Target, an ABM domain-containing protein from Actinomycetes: MIIEHADITVTAGREAEFEAAFLRGREVVAKSAGFRWARLVRQVESPTSYLLLIGWETLEAHTVGFRESELFPQWRGIVGEFFAVPPTIVHYESDLTPADEG

Starting antibody Fv: VH: EVQLVQSGAEVKKPGASVKVSCKASGYTITNHAMHWVRQAPGQGLEWIGGINVAYDKTVYRRKFQGRVTMTADTSTSTVYMELSSLRSEDTAVYYCARSDYIRNALVWGQGTLVTVSS VL: DVQVTQSPSSLSASVGDRVTITCRSSQSEGGIKDDNFLSWYLHKPGKAPQLLIYEASNRASGVPDRFSGSGSGTDFTLTISSLQPEDFATYYCMQSFAVIRTFGQGTKVEIK

In silico complex, binder last:
């Protein structure tokens, strides 16, 4: 499994609109083959900053399967207007942390 | 650093085929789509098609459907484009171009001149 | 099929001139209000195309401030605020939609 890590900065004053748009946009991303889950969290220290984490079955499920599909422009059309700057994206491998409750 | 290094210039006769190679370094070729674009003398850039190496899927511009084949060899990190039934109007510089999923843009090889003449 | 029409097809200009090049898409990418999947390239004979602007308005790394892009939907503009000797080249816009890549026909910028 691969974890997409996206740093998103939202235009000041548009945070609530972005959060609502994300819920609609998540439905589009979830249609992509190899999508597993998505989590969006807001930064405490900078409330215009968000961390988007997306679990993908493989790296290419994101970088080719989603990014070269008609789903990607649909996603960007829902959420893209809220980006103050282009998101910063990197990928992580599997979670190295042991499960707390087994 | 991403590099795309293409095979050398080719001279072909009408009716023949040409196979141009594009050797990639600085990334894993299954992680990005590869496109082919050409420029004939005095003409603009023309998209030929693309290959999704991970899924071995190709999409060709309708004008080239039936004459073009795109393939990849992951063991050598090389993508190929073969154009068959060559005509004089196929004389062009052929570029491989990797997709850049961050910028939604292309990263280009140096080009390969293919000359079709009798 | 998406078509991308670039204007003008050529122009003559002097060093220091302001140059404006436009692209028009026959349809919006993705059919929604934010479809900035348009990029601009500079191309000189014997060289690979060079990315100038991505997603309509973002300058690529190392591209001088004199290059700027704007537009959305179907209409996009590349502006060179003060033309330099190295800027005499052919310029292309490219629209990305899924796997499809569509180039404008090009704008040749020549020395007056």
């Amino acid at each position: 499994m691969i974890i997409e890590h996206a740093d998103i900065t939202v235009t000041a004053g548009r945070e609530a609109e972005f959060e609502a748009a994300f819920l609609r946009g998540r439905e589009v991303v979830a249609k992509s083959a190899g999508f597993r889950w998505a989590r969006l969290v807001r930064q405490v220290e900078s409330p215009t900053s968000y961390l988007l984490l997306i679990g993908w079955e493989t790296l290419e499920a994101h970088t080719v399967g989603f990014r070269e599909s008609e789903l990607f422009p649909q996603w960007r059309g829902i959420v893209g207007e809220f980006f103050a700057v282009p998101p910063t994206i990197v990928h992580y491998e599997s979670d190295l942390t042991p499960a707390d409750e087994g | 650093e991403v590099q795309l290094v293409q095979s050398g210039a080719e001279v072909k006769k009408p009716g023949a085929s040409v196979k141009v190679s594009c050797k990639a370094s600085g990334y894993t070729i299954t992680n990005h789509a590869m496109h082919w674009v050409r420029q004939a003398p005095g003409q603009g850039l023309e998209w030929i098609g693309g290959i999704n190496v991970a899924y071995d899927k190709t999409v060709y511009r309708r004008k080239f459907q039936g004459r073009v084949t795109m393939t990849a060899d992951t063991s050598t990190s090389t993508v190929y484009m073969e154009l068959s039934s060559l005509r004089s109007e196929d004389t062009a510089v052929y570029y491989c171009a990797r997709s850049d999923y961050i910028r939604n843009a292309l990263v280009w090889g140096q080009g390969t001149l293919v000359t079709v003449s009798s | 099929d998406v078509q991308v029409t670039q204007s003008p097809s050529s122009l003559s200009a002097s060093v220091g001139d302001r140059v404006t090049i436009t692209c028009r898409s026959s349809q919006s990418e993705g059919g929604i209000k934010d479809d900035n999947f348009l990029s601009w390239y500079l191309h000189k004979p014997g060289k690979a195309p060079q990315l100038l602007i991505y997603e309509a308005s973002n300058r690529a790394s190392g591209v001088p401030d004199r290059f700027s892009g704007s537009g959305s939907g179907t209409d996009f503009t590349l502006t060179i605020s003060s033309l330099q000797p190295e800027d005499f080249a052919t310029y292309y816009c490219m629209q990305s939609f899924a796997v499809i890549r569509t180039f404008g026909q090009g704008t040749k910028v020549e020395i007056k």

Binder residues carry H: (heavy chain) or L: (light chain), target residues have no prefix, and numbering runs sequentially along each chain. All structures and binding changes here are computed predictions, not observations.

The site is a largely helical stretch from Leu59 to Gly77, with loop residue Pro86 and strand residues Ile89 and His91 alongside. The heavy chain covers the part around Thr63, Val64 and Arg67, and the light chain the part around Glu70, Pro73 and Arg76. They meet at Glu68, which hydrogen-bonds to H:Ser99 and forms a salt bridge with L:Arg101.

## Round 1: H:Thr30→Met

H:Thr30, in CDR-H1, only grazes Glu60 and Val64. Set against the starting design, the variant is about level in predicted binding and is not kept. Methionine makes the same marginal contact despite its length.

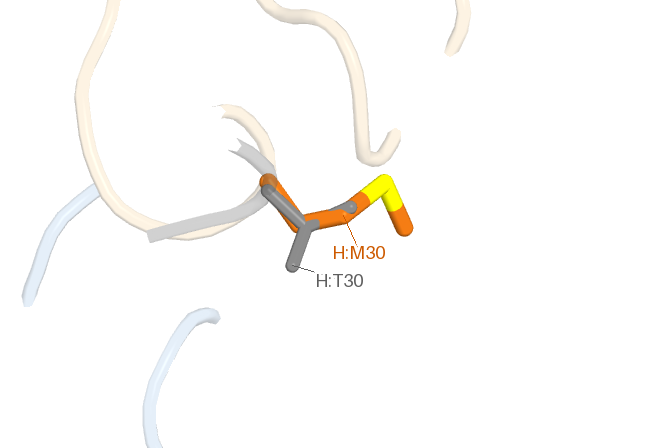
H:Thr30→Met, with the old side chain gray and the new one orange; target residues, blue in close-ups, are too distant to appear here. The close-ups each come from a single predicted structure, whose polar contacts are dashed; some don't hold up in repeat predictions, and the text doesn't count them.

## Round 2: L:Ala98→Trp

L:Ala98, in CDR-L3, sits against Ser69 and Glu70. The replacement leaves the antibody a far weaker predicted binder. The variant cannot be placed reliably on the target, but a plausible reading is that an indole ring will not fit where a methyl group did.

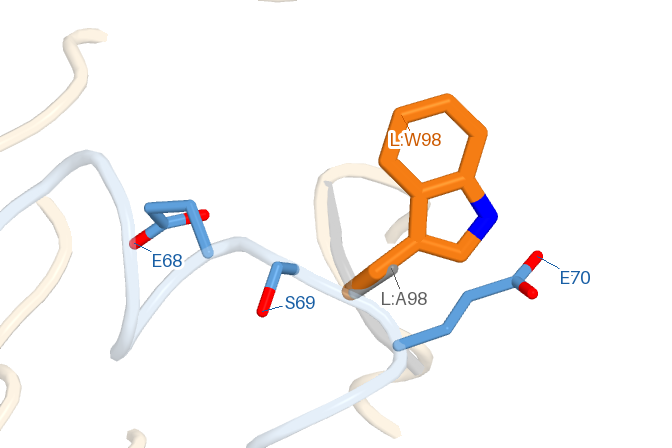
L:Ala98→Trp laid onto the earlier design's pose, with Glu68, Ser69 and Glu70.

## Round 3: L:Ala98→Lys

The same alanine, beside Ser69 and Glu70, becomes long, flexible and positive. With lysine here, the complex is expected to be less stable. Again no dependable pose emerges. Any attraction to the nearby glutamates seems insufficient to pay for the added size.

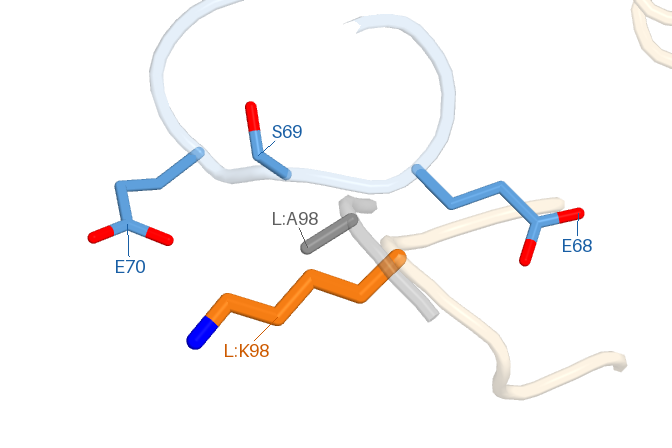
L:Ala98→Lys with Glu68, Ser69 and Glu70.

## Round 4: H:Asn52→Gln

H:Asn52, in CDR-H2, rests on Val64. Per the model, binding moves upward, and this variant becomes the working design. Glutamine also rests on Val64, while L:Ile32 loses contact with Gln74. The contacts do not explain the gain, though the extra methylene may cover the nonpolar valine better.

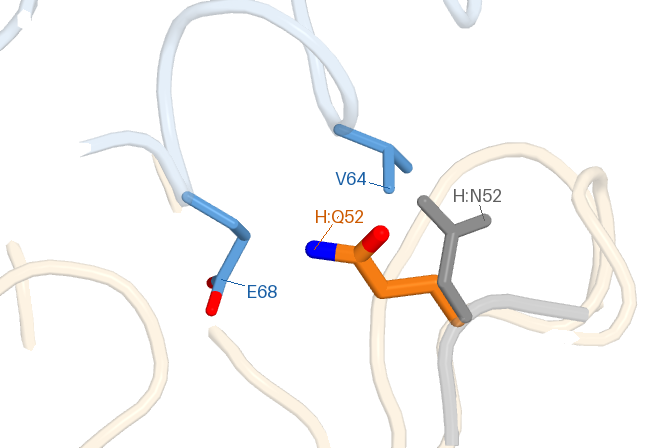
H:Asn52→Gln with Val64 and Glu68.

## Round 5: L:Ala98→Phe

A phenyl ring is added to the alanine that meets Ser69 and Glu70. Following the replacement, predicted binding is sharply reduced. The binding geometry is uncertain, but the losses with aromatic and charged side chains alike suggest a lack of room. Alanine stays.

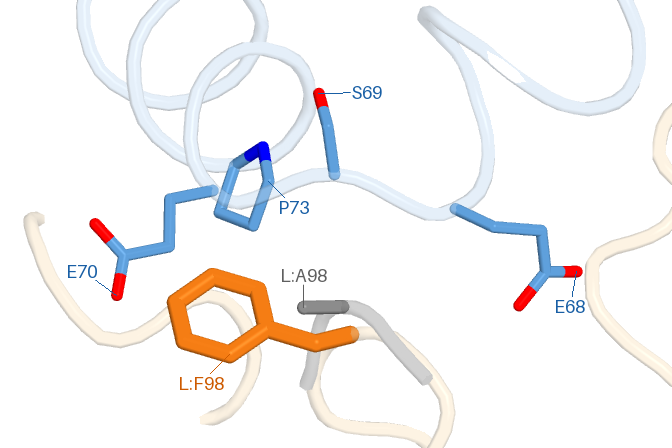
L:Ala98→Phe with Glu68, Ser69, Glu70 and Pro73.

## Round 6: L:Phe97→His

L:Phe97, in CDR-L3, lies against Glu70 and Pro73. The computed outcome is a large stabilization of the complex, and histidine joins the working design.

The new ring keeps the Pro73 contact and hydrogen-bonds to Glu70. Imidazole probably suits this spot because it offers a flat face to the proline and a polar edge to the carboxylate. Elsewhere, H:Gln52 gains a hydrogen bond to Glu68, and H:Ala33 eases away from that glutamate.

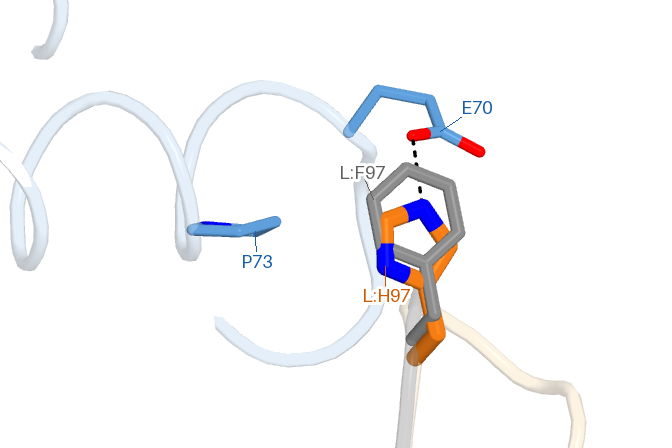
L:Phe97→His with Glu70 and Pro73.

## Round 7: H:Ile102→Gln

H:Ile102, in CDR-H3, contacts Ile89. The variant's modelled binding is essentially indistinguishable from that of the working design, so isoleucine stays. Glutamine still contacts Ile89 and hydrogen-bonds to its backbone. H:Tyr101 also reaches Ile89 and H:Ala33 returns to Glu68, but H:Gln52 loses its bond to Glu68. The gains and loss may cancel.

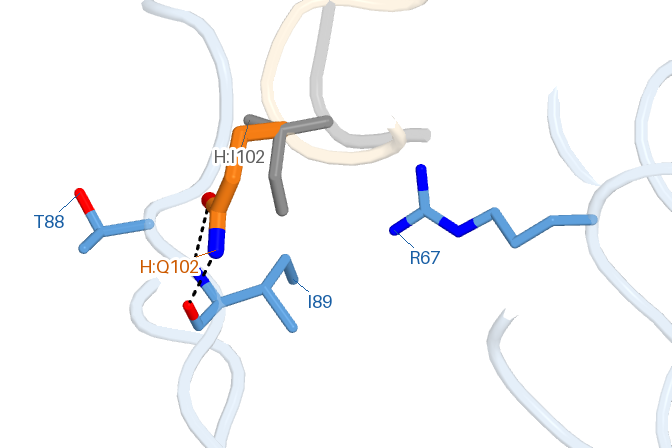
H:Ile102→Gln with Arg67, Thr88 and Ile89.

## Round 8: H:Ile102→Val

The isoleucine against Ile89 is shortened by one carbon. This leaves an about equally good binder in the prediction and is not carried forward. Valine gives up Ile89 and just brushes Arg67, while L:Tyr54 settles onto Pro86. Packing against Ile89 from this position appears dispensable.

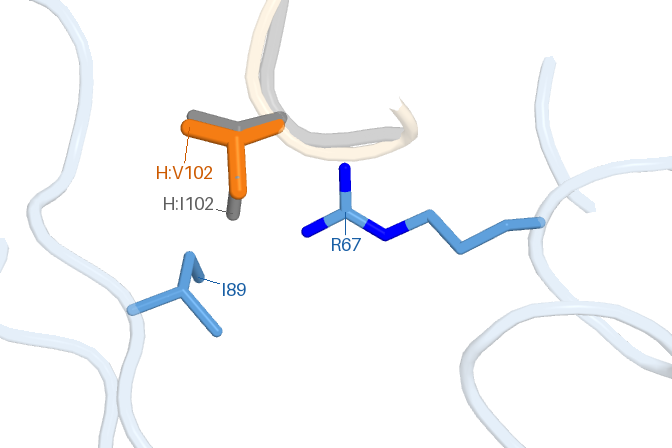
H:Ile102→Val with Arg67 and Ile89.

## Round 9: L:Tyr54→Thr

L:Tyr54 is a framework residue in slight contact with Pro86. If it becomes threonine, the complex is predicted to be much less stable. Threonine has no persistent target contact. So small a change in contact hardly explains the drop; the tyrosine ring may instead support the neighbouring binding loops.

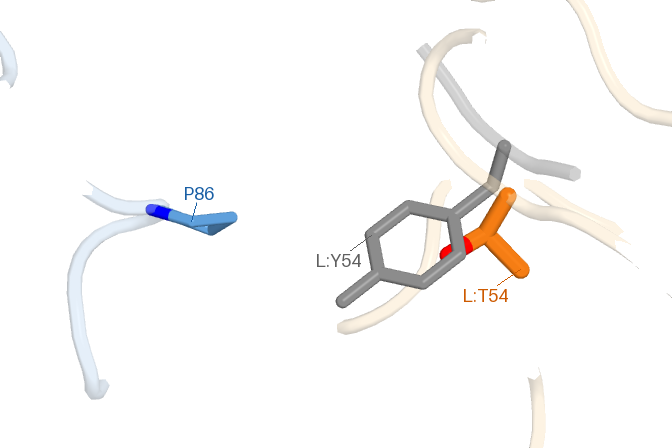
L:Tyr54→Thr with Pro86.

## Round 10: L:Asn58→Met

L:Asn58, in CDR-L2, leans on Pro86. Relative to the working design, modelled binding moves downward. Methionine keeps that contact and L:Glu55 also meets Pro86, while H:Tyr55 loses a hydrogen bond to the Glu60 backbone. The cause is unclear, but a more hydrophobic neighbour for the proline brings no net benefit here.

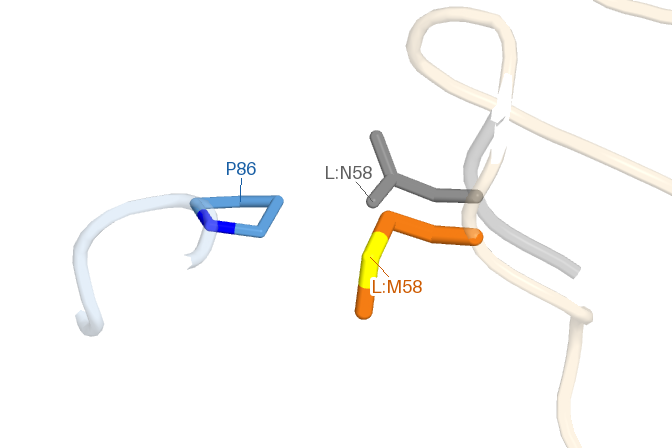
L:Asn58→Met with Pro86.

## Round 11: L:Asp35→Arg

L:Asp35, in CDR-L1, lies just within reach of Arg76. After the charge reversal, predicted binding is greatly reduced. The new arginine presses against Arg76, so the closer contact probably brings repulsion where aspartate offered a complementary charge.

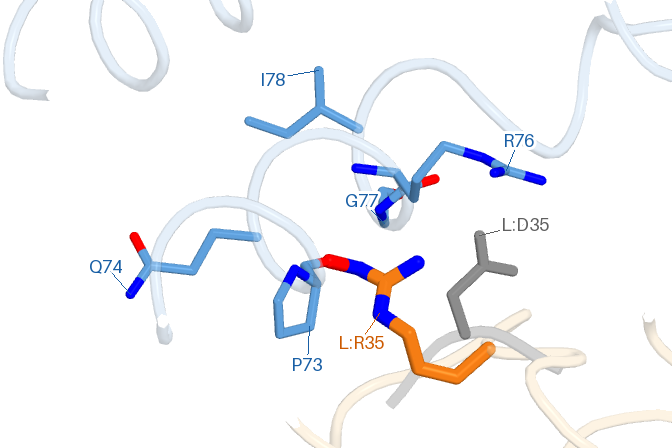
L:Asp35→Arg with Pro73, Gln74, Arg76, Gly77 and Ile78.

## Round 12: H:Ala33→Tyr

In the working design, H:Ala33 of CDR-H1 lightly touches Val64 and Glu68. The replacement strongly destabilizes the modelled complex. Tyrosine packs against both residues, but H:Gln52 loses its Glu68 hydrogen bond, and H:Tyr55 loses its Val64 contact and its bond to the Glu60 backbone. The ring likely crowds CDR-H2 out of position.

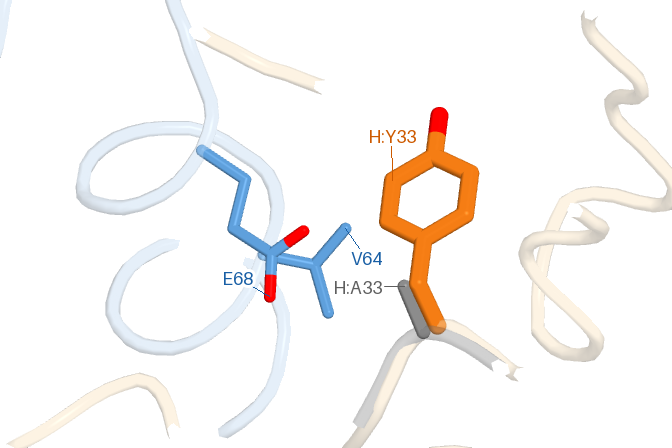
H:Ala33→Tyr with Val64 and Glu68.

## Round 13: L:Tyr54→Lys

The framework tyrosine that skims Pro86 becomes lysine. Compared with the working design, the variant is far inferior in predicted binding. Its placement is too uncertain for contacts to be read. Since neither threonine nor lysine substitutes, the aromatic ring itself may be what matters.

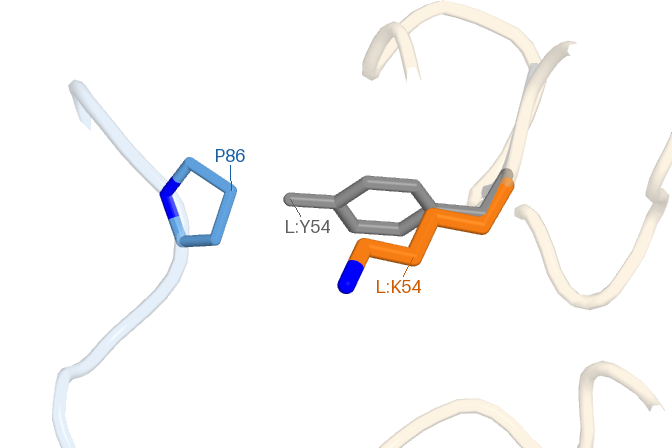
L:Tyr54→Lys laid onto the earlier design's pose, with Pro86.

## Round 14: H:Gln52→Leu

H:Gln52 contacts Val64 and hydrogen-bonds to Glu68. Leucine makes the antibody a stronger predicted binder and enters the working design. The hydrogen bond is gone, but leucine packs against both Val64 and Glu68, and H:Ala33 closes in on Glu68 again. Nonpolar contact with the valine and the glutamate's carbon stem seems worth more than the amide's bond.

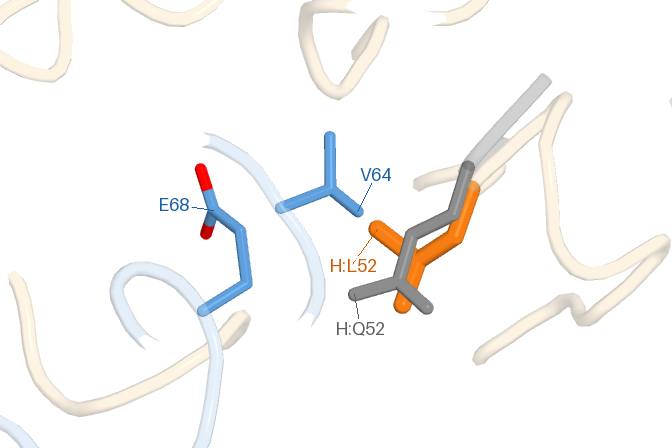
H:Gln52→Leu with Val64 and Glu68.

## Round 15: H:Leu52→Lys

The leucine spanning Val64 and Glu68 gives way to lysine. The complex is expected to be about as stable as before, and leucine is retained. Lysine covers the same residues and adds a hydrogen bond to the Glu68 backbone. Its methylene chain probably stands in for leucine, with no net gain from the charged tip.

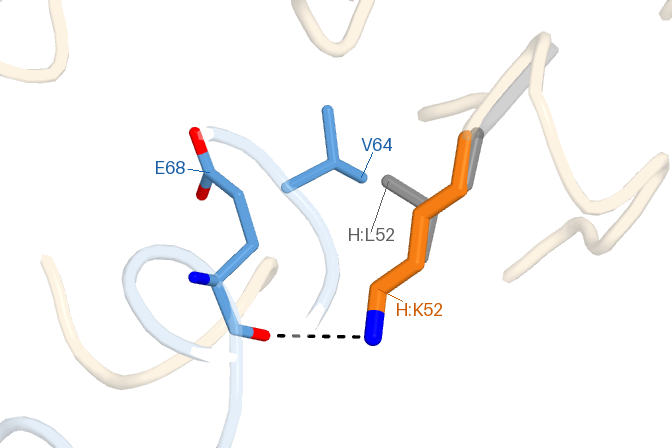
H:Leu52→Lys with Val64 and Glu68.

## Round 16: H:Thr30→Ile

H:Thr30, on the fringe of Glu60 and Val64, keeps its branched shape but loses its hydroxyl. In the model, binding moves neither clearly up nor down, so threonine stays. Isoleucine remains as peripheral as methionine, which suggests a tolerant edge position.

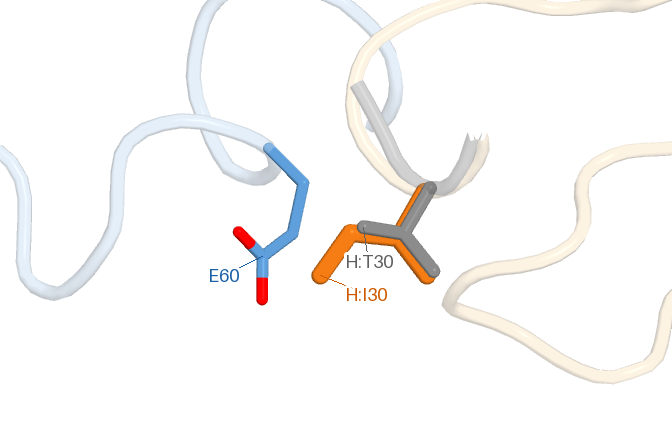
H:Thr30→Ile with Glu60.

## Round 17: H:Tyr101→Gln

H:Tyr101, in CDR-H3, nestles against Thr63, Arg67 and His91, and its backbone hydrogen-bonds to Arg67. Following the replacement, computed binding falls steeply. Glutamine preserves the backbone bond and the contacts with Thr63 and Arg67, but misses His91. The broad ring is probably needed to bridge helix and strand.

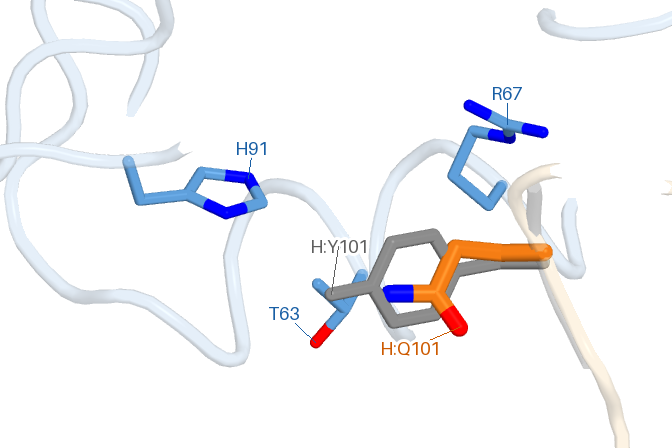
H:Tyr101→Gln with Thr63, Arg67 and His91.

## Round 18: L:His97→Trp

L:His97 hydrogen-bonds to Glu70 and rests on Pro73. The predicted outcome is a destabilized complex, so histidine stays. Tryptophan keeps Pro73 but, like phenylalanine, makes no hydrogen bond to Glu70. This supports the idea that the position needs a well-placed donor as well as a ring.

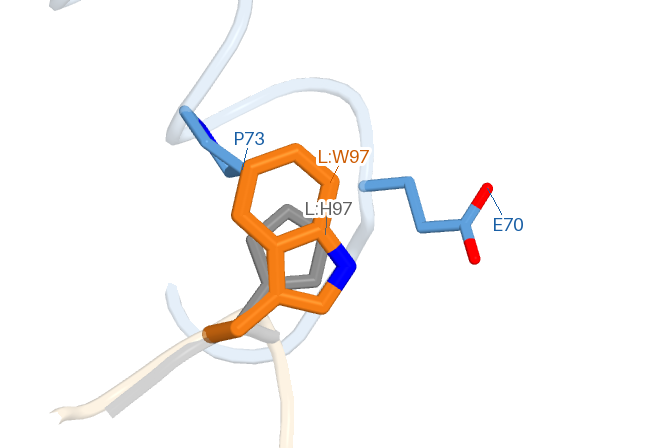
L:His97→Trp with Glu70 and Pro73.

## The resulting design

The best design carries H:Asn52→Leu + L:Phe97→His. It is predicted to bind far better than the start, and its interface is modelled with confidence.

Its sequence: VH: EVQLVQSGAEVKKPGASVKVSCKASGYTITNHAMHWVRQAPGQGLEWIGGILVAYDKTVYRRKFQGRVTMTADTSTSTVYMELSSLRSEDTAVYYCARSDYIRNALVWGQGTLVTVSS VL: DVQVTQSPSSLSASVGDRVTITCRSSQSEGGIKDDNFLSWYLHKPGKAPQLLIYEASNRASGVPDRFSGSGSGTDFTLTISSLQPEDFATYYCMQSHAVIRTFGQGTKVEIK

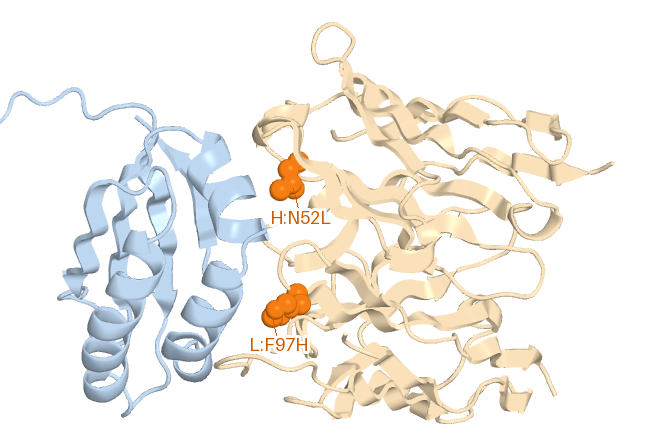
The whole final complex, with the target pale blue, the binder pale orange and the side chains that differ from the start as orange spheres.

## What this target wants

The predictions favor aliphatic surface at H:52, from leucine or lysine, over Val64 and Glu68, and histidine at L:97 to pair with Glu70 while covering Pro73. They also favor keeping H:Tyr101 across Thr63, Arg67 and His91. Around these, H:Ser99, L:Arg101 and the L:Val99 backbone hold Glu68, L:Phe37 covers Phe72, Pro73 and Arg76, and L:Glu55 forms a salt bridge with Arg76, although no replacement tests these residues.

The predictions disfavor bulk at L:Ala98 and H:Ala33, a positive charge at L:35 beside Arg76, and methionine in place of L:Asn58. They also argue for preserving L:Tyr54, however slight its target contact. H:30 and H:102 tolerate the replacements tried but gain nothing from them.